# Designing a minibinder for ribosomal protein eL31

The target is large ribosomal subunit protein eL31.

Target sequence: MAPAKKGGEKKKGRSAINEVVTREYTINIHKRIHGVGFKKRAPRALKEIRKFAMKEMGTPDVRIDTRLNKAVWAKGIRNVPYRIRVRLSRKRNEDEDSPNKLYTLVTYVPVTTFKGLQTVNVDEN

Starting binder: DLEELLDFAERLSRRRLREGTRAFFADGIAAYKMDGGDGAEEFIDAFLEAAIELGVIEASPEDTERLKEIARRVARQ

A model of the two together, with the target as the first chain:
């Protein structure tokens, strides 16, 4: 077993952006679309979710699952959820022609309450 | 006509998102109409900007303007 590969190299190899990881987050959508015109709220909310995912996972290739999209549109273009629970999964891109080796999939996590929910790693890969 | 919009958007979709492209456009238009259906130009501009940024479609400037035209017509109906 090669020593030190697991301990000391992790900090220098902050290349965590190259690792497959899954985490759950709660996004405060209301804060992110404050002041946005009524006709632009839902479109902006989706763009802000993408920006959040790109910032947190470090990949420019962000894909929003259909169920998340439906959750944002569910009550019209201006009645966007105040908060939304999402799962961000950084995955290996199977398309060999893609310039990006990794992408981030954003999926919807339905919850009945946001109380006590924190950012957590998910054992899904 | 809504079908014309969905067909055009699907032709512009990224390969792996084609199924979702029709749903994205259909759901967005339905949500707009649920909220009263006024302000089509403002909504459609923001909607298509989001669709492109999210990678739902890939469109040249020419295709984008044509898609906006169709989408505005559908939104006003």
């Amino acid at each position: 077993m090669a020593p030190a590969k697991k301990g000391g190299e992790k900090k220098k190899g902050r290349s965590a952006i190259n690792e497959v990881v899954t985490r759950e987050y709660t996004i405060n959508i209301h804060k992110r679309i404050h002041g946005v015109g009524f006709k632009k709220r839902a479109p902006r909310a989706l763009k802000e979710i993408r920006k959040f995912a790109m910032k947190e996972m470090g990949t420019p290739d962000v894909r929003i699952d259909t169920r998340l999209n439906k959750a944002v549109w569910a009550k019209g273009i201006r009645n966007v959820p105040y908060r939304i629970r999402v799962r961000l999964s950084r995955k290996r891109n199977e398309d060999e022609d893609s310039p990006n080796k990794l992408y981030t999939l954003v999926t919807y996590v339905p919850v009945t309450t946001f109380k006590g929910l924190q950012t957590v790693n998910v054992d899904e890969n | 006509d809504l079908e014309e919009l969905l067909d055009f958007a699907e032709r512009l979709s990224r390969r792996r998102l084609r199924e979702g492209t029709r749903a994205f456009f259909a759901d967005g238009i339905a949500a707009y109409k649920m909220d009263g259906g006024d302000g089509a130009e403002e909504f459609i501009d923001a909607f298509l900007e989001a669709a492109i940024e999210l990678g739902v479609i890939e469109a040249s400037p020419e295709d984008t303007e044509r898609l906006k035209e169709i989408a505005r017509r559908v939104a006003r109906q």

Every structure and outcome here is computed by a prediction model, not measured in an assay.

## Round 1: F24A+F43I+L54M

Does F24A+F43I+L54M give better predicted affinity than the starting design, our first incumbent?

Result: No, far poorer predicted affinity. In the incumbent, Phe24 on helix 2 rests against target Leu46 and Asn69. On helix 3, Phe43 meets target Lys39, Pro43, Trp73 and Ile77, while Leu54 meets target Leu46 and Arg50. The variant cannot be placed reliably. Losing two aromatic rings may hollow out the interface, but no mutation is tested alone.

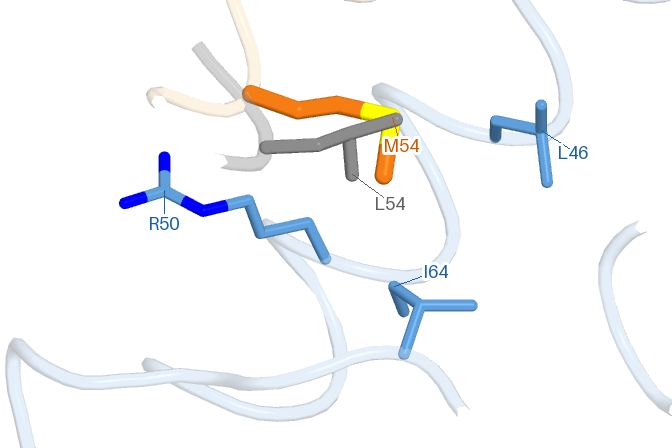
L54M beside target Leu46, Arg50 and Ile64, with the old side chain gray, the new one orange and target residues blue. The close-ups each come from a single predicted structure, whose polar contacts are dashed; only those that persist from model to model count as bonds in the text.

## Round 2: F8L+G20R+A71L

Which is predicted to bind more tightly, F8L+G20R+A71L or the incumbent?

Result: The variant, which becomes the incumbent. On helix 2, Gly20 only grazes target Thr66, whereas the longer Arg20 also brushes target Arg63 and Ile64. Binder positions 8 (helix 1) and 71 (helix 4) make no lasting target contact before or after. Binder Tyr32 and Phe43 lose their packing against target Ile77 and Pro43, respectively. These contacts do not explain the gain.

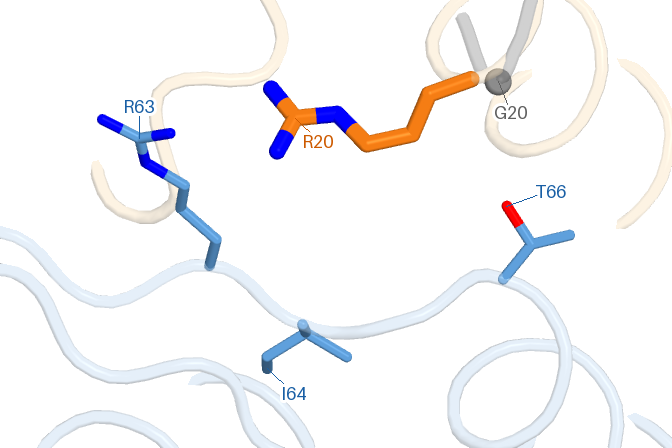
G20R beside target Arg63, Ile64 and Thr66.

## Round 3: R20K+D38W+E42A

Is R20K+D38W+E42A a gain, a loss or neutral for binding?

Result: A large predicted loss. The binder's loop residue Asp38 forms a salt bridge and a backbone hydrogen bond with target Lys39; tryptophan merely leans on it. Trimming binder Glu42 loosens contact with target Lys39 and Lys40, and binder Lys20 skims only target Thr66. Removing two acids beside these lysines plausibly costs electrostatic attraction.

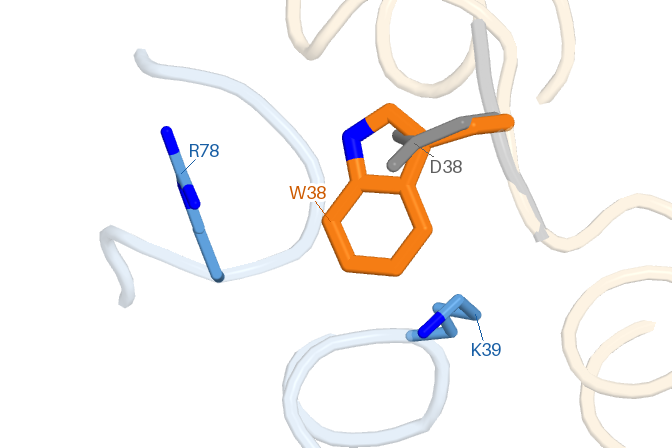
D38W beside target Lys39 and Arg78.

## Round 4: G39D+F43I+E49M

What is G39D+F43I+E49M likely to do to binding?

Result: It is predicted to diminish it sharply. The incumbent's Gly39 lies in a loop near target Lys39, its Phe43 covers target Trp73 and Ile77, and its Glu49 pairs with target Lys47. The variant has no dependable bound arrangement. Both variants containing F43I fare badly, hinting that the ring matters, though other mutations accompany it each time.

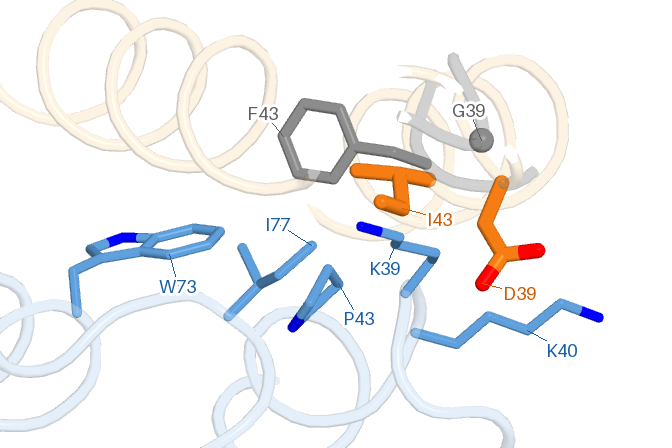
F43I and G39D, overlaid on the incumbent's pose, with target Lys39, Pro43, Trp73 and Ile77.

## Round 5: F47H+E49R+A50S

Does F47H+E49R+A50S make the binder bind better?

Result: No, it is predicted to bind much worse. Along helix 3, Phe47 touches target Trp73, Glu49 bridges to target Lys47, and Ala50 sits against target Pro43 and Lys47. The variant's placement is uncertain. Two packing residues become more polar and a positive charge arrives beside a lysine; either change could hurt.

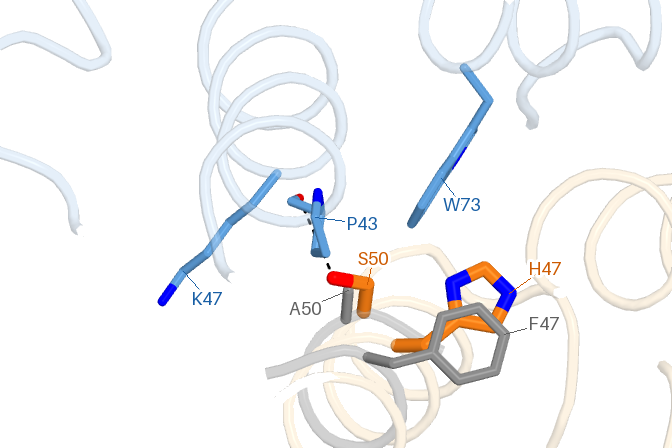
A50S and F47H beside target Pro43, Lys47 and Trp73.

## Round 6: R16Y+G28A+Y32R

Would R16Y+G28A+Y32R hurt the binder's grip?

Result: Yes, modelled binding weakens greatly. Three glancing contacts on helix 2 become closer packing: binder Tyr16 meets target Arg63, where Arg16 grazed target Asp95, and binder Ala28 and Arg32 press on target Trp73 and Ile77. Binder Asp27 shifts its packing from target Trp73 to Lys70. The added contacts leave the loss unexplained.

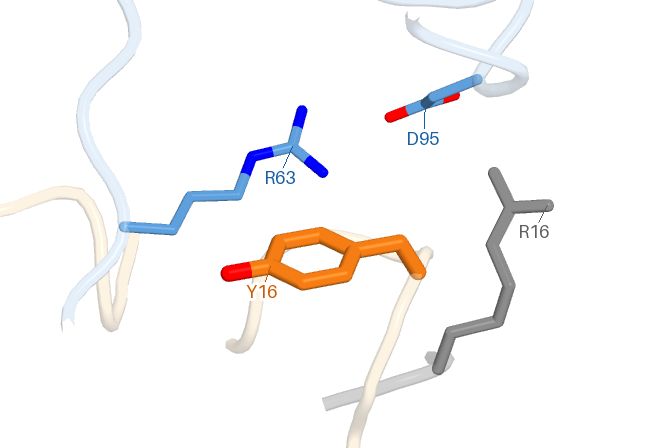
R16Y beside target Arg63 and Asp95.

## Round 7: R16H+A31Y

Does R16H+A31Y give better affinity than the incumbent has?

Result: No, much poorer computed affinity. Binder Arg16 hardly reaches target Asp95, but binder Ala31 nestles against target Trp73 and Gly76. No convincing complex emerges for the variant. Packing against a glycine means approaching the backbone closely, so tyrosine may not fit.

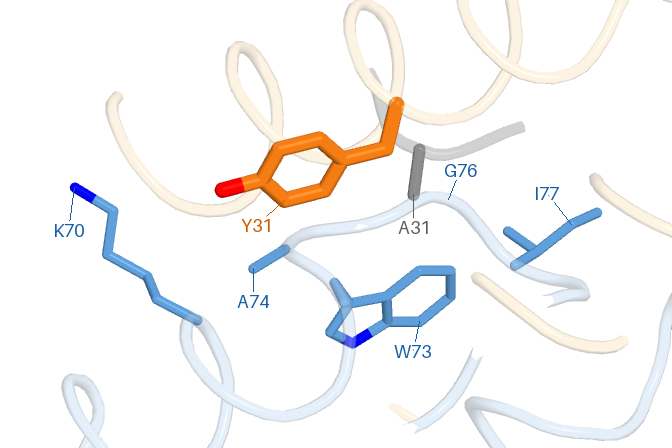
A31Y beside target Trp73, Ala74, Gly76 and Ile77.

## Round 8: F24L+G28M+E42G

Compare F24L+G28M+E42G with the incumbent: which binds more tightly?

Result: The incumbent, by a wide predicted margin. Its Phe24 contacts target Leu46 and Asn69, its Gly28 skims target Trp73, and its Glu42 lies along target Lys39 and Lys40. The variant finds no trustworthy position. Methionine might crowd the tryptophan, leucine offers less surface than phenylalanine, and glycine could loosen helix 3.

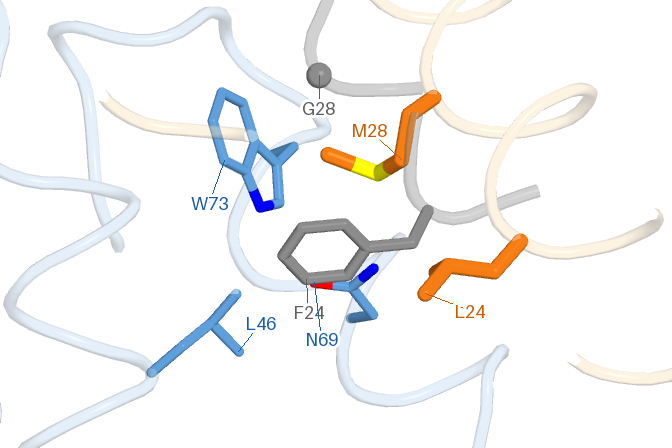
F24L and G28M beside target Leu46, Asn69 and Trp73.

## Round 9: A31L+E42K+E49D

How should A31L+E42K+E49D be labelled: gain, loss or neutral?

Result: Loss, and a large one in the prediction. The new contacts cannot be read reliably. Binder position 31 again grows beside target Trp73 and Gly76, E42K puts a like charge near target Lys39 and Lys40, and E49D shortens the acid that reaches target Lys47. Crowding and repulsion are both plausible causes.

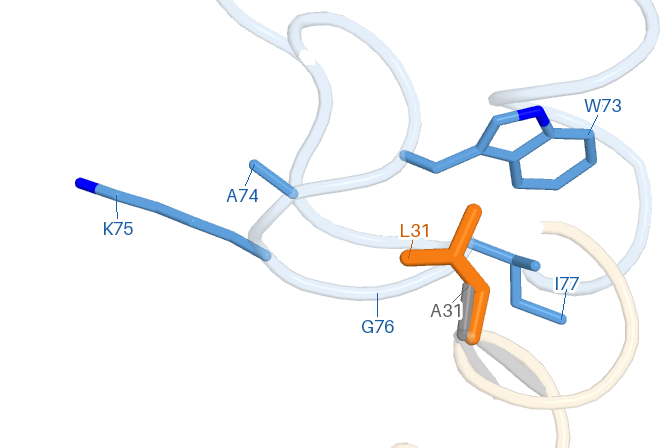
A31L, overlaid on the incumbent's pose, with target Trp73 through Ile77.

## Round 10: D27N+A50V

What is D27N+A50V likely to do to binding?

Result: Likely nothing; predicted binding is about equal, so the incumbent stays. Binder Asn27 keeps the contact with target Trp73 but gives up aspartate's salt bridge to target Lys70. Binder Val50 retains target Pro43 and Lys47 and adds Leu46, while binder Tyr32 regains its packing on target Ile77. The changes may cancel, or each may matter little.

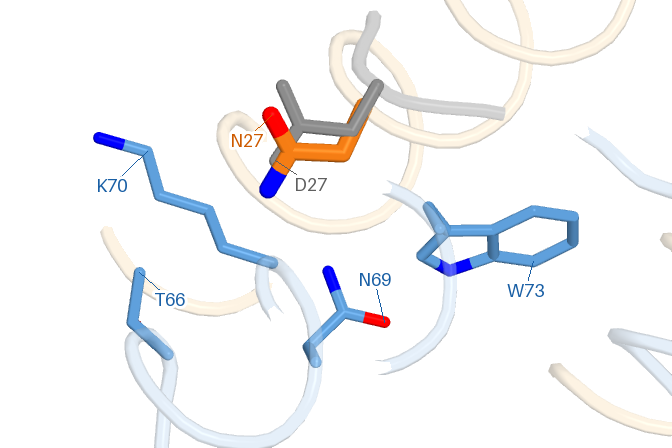
D27N beside target Thr66, Asn69, Lys70 and Trp73.

## Round 11: E53Q+L54M

Does E53Q+L54M improve binding?

Result: No, predicted binding falls steeply. On helix 3, Glu53 forms salt bridges with target Lys47 and Arg50; neutral glutamine makes only hydrogen bonds to them. Binder Met54 touches target Leu46, Arg50 and Ile64, just as leucine does. New contacts from binder Leu17 to target Arg63 and binder Asp27 to target Asn69 do not compensate. The missing charge is a likely explanation, though methionine may contribute.

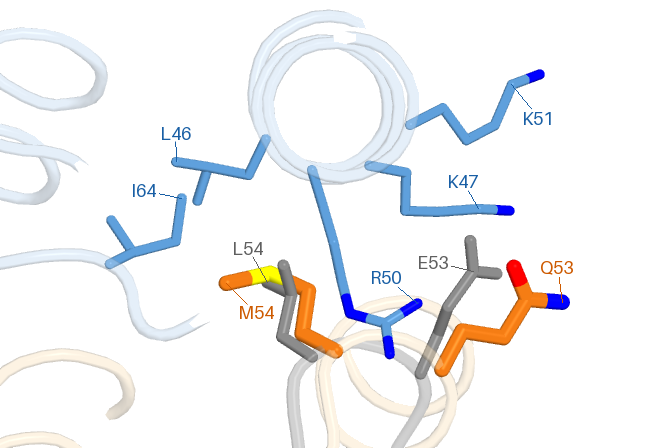
L54M and E53Q beside target Leu46, Lys47, Arg50 and Ile64.

## Round 12: D27T+D35W

Would D27T+D35W hurt the binder's hold on the target?

Result: Yes, it is expected to weaken binding severely. On helix 2, Asp35 lies against target Gly76 and Ile77 and hydrogen-bonds to the backbone of target Ile77 and Arg78. Tryptophan cannot accept hydrogen bonds as a carboxylate does, and D27T removes the charge facing target Lys70. Either could explain why the variant docks so uncertainly.

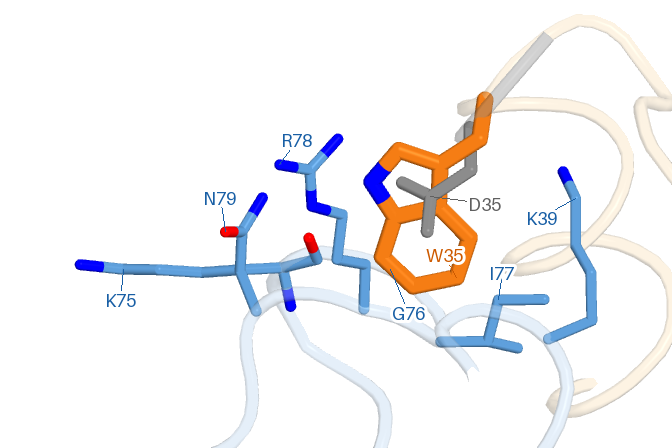
D35W, overlaid on the incumbent's pose, with target Gly76, Ile77 and Arg78.

## Round 13: R20S+F24Q+A46E

Does R20S+F24Q+A46E offer better affinity than the incumbent?

Result: No, far poorer modelled affinity. The incumbent's Arg20 makes only light contacts, its Phe24 meets target Leu46 and Asn69, and its Ala46 fits against target Lys40 and Pro43. The variant yields no reliable complex. Polar glutamine may suit the target leucine poorly, and glutamate may be too bulky for alanine's place, despite the nearby positive charge.

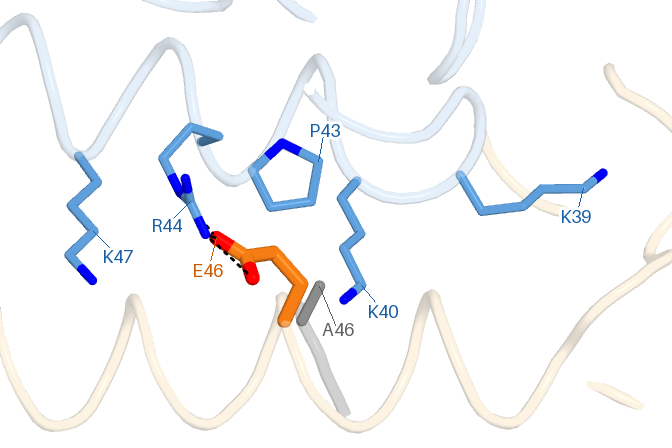
A46E beside target Lys40, Pro43, Arg44 and Lys47.

## Round 14: F24N+E42Y+E53W

Which binds more tightly, F24N+E42Y+E53W or the incumbent?

Result: The incumbent is predicted to, by far. The variant, whose position is unresolved, gives up the ring against target Leu46, the acid beside target Lys39 and Lys40, and the acid bridging target Lys47 and Arg50. Aromatic side chains are probably poor substitutes on such basic patches, though the effects cannot be separated.

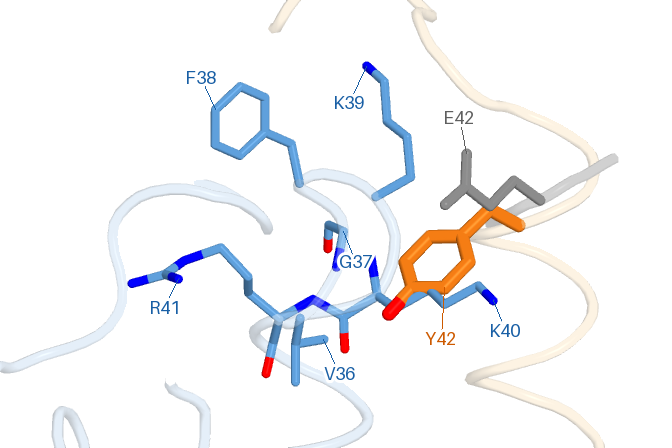
E42Y, overlaid on the incumbent's pose, with target Phe38, Lys39, Lys40 and Arg41.

## Round 15: F47L+A50V

Is F47L+A50V a gain, a loss or neutral?

Result: A predicted gain, making this the new incumbent. Binder Leu47 keeps phenylalanine's contact with target Trp73, and binder Val50 keeps alanine's with target Pro43 and Lys47. On helix 2, Leu17 and Arg20 now settle against target Arg63, binder Ala23 meets target Thr66, and binder Phe24 leaves target Asn69.

A smaller nonpolar residue beside a larger one may let the helices seat differently. A50V brings no net gain alongside D27N, so the benefit may depend on F47L or on the pairing.

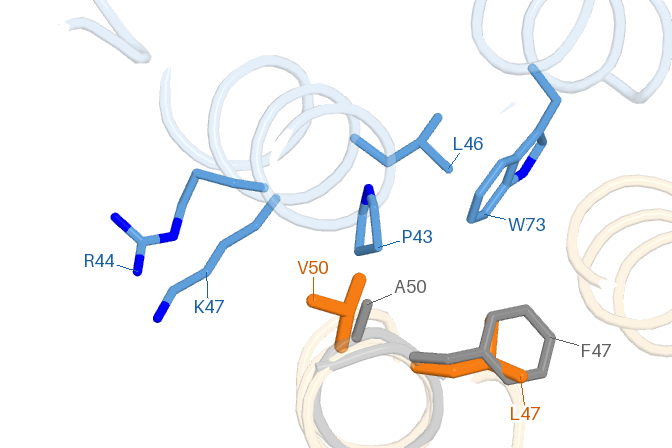
A50V and F47L beside target Pro43, Leu46, Lys47 and Trp73.

## Round 16: L17A+D27N

What is L17A+D27N likely to do to binding?

Result: Likely nothing; computed binding holds steady, and the incumbent stays. Binder Ala17 lacks leucine's contact with target Arg63. Binder Asn27 still touches target Trp73 but loses the hydrogen bond to target Asn69 and the salt bridge to Lys70. Meanwhile, binder Arg15 pairs with target Asp95, and binder Arg20 nears the like-charged target Arg63. A second neutral outcome with D27N suggests that the Lys70 bridge is dispensable.

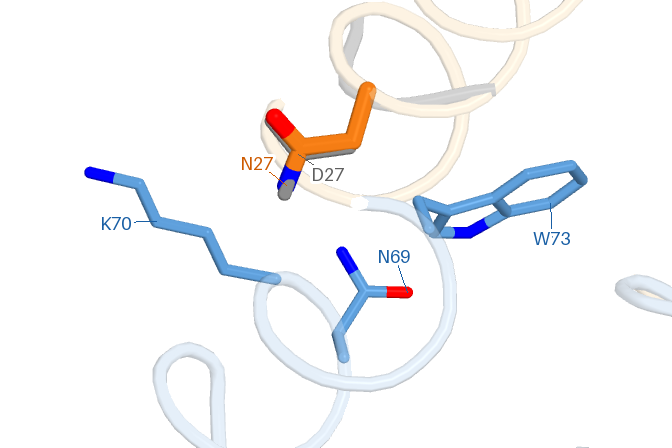
D27N beside target Asn69, Lys70 and Trp73.

## The final design

The best design is the round 15 variant, carrying F8L+G20R+F47L+A50V+A71L. It is predicted to bind far better than the start, with a confidently modelled interface.

Final binder: DLEELLDLAERLSRRRLRERTRAFFADGIAAYKMDGGDGAEEFIDALLEVAIELGVIEASPEDTERLKEILRRVARQ

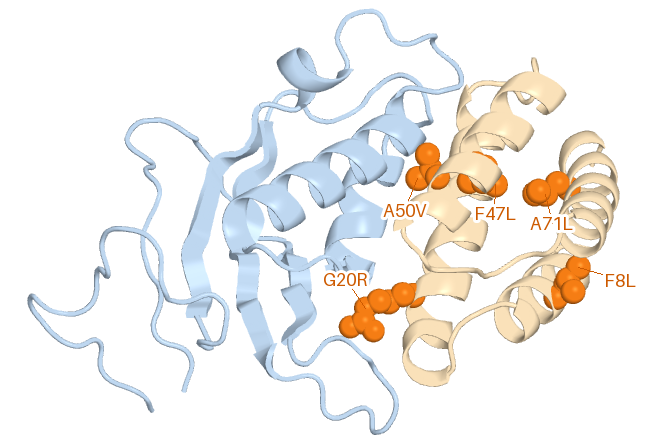
The final complex, with the target pale blue, the binder pale orange and side chains that differ from the start as orange spheres.

## What this target wants

The predictions favor a nonpolar center edged with acids, presented by binder helices 2 and 3. Because mutations always come in groups, preferences at single positions are inferences.

In the center, they favor binder Phe24 against target Leu46 and Trp73, binder Phe43 against target Trp73 and Ile77, and binder Leu54 against target Leu46 and Arg50. The binder's aliphatic Leu47 and Val50 complete this surface over target Trp73, Pro43 and Lys47. Binder Gly28, Ala31 and Ala46 appear best kept small.

At the edge, they favor binder Asp35 for the backbone of target Ile77 and Arg78, binder Asp38 and Glu42 for the target's Lys39 and Lys40 patch, and binder Glu53 for target Lys47 and Arg50. Binder position 27 appears to tolerate asparagine.

The predictions argue against making the central residues polar, shrinking binder Phe24 or Phe43, enlarging the small positions, and removing or reversing the charge at binder positions 35, 38, 42, 49 and 53.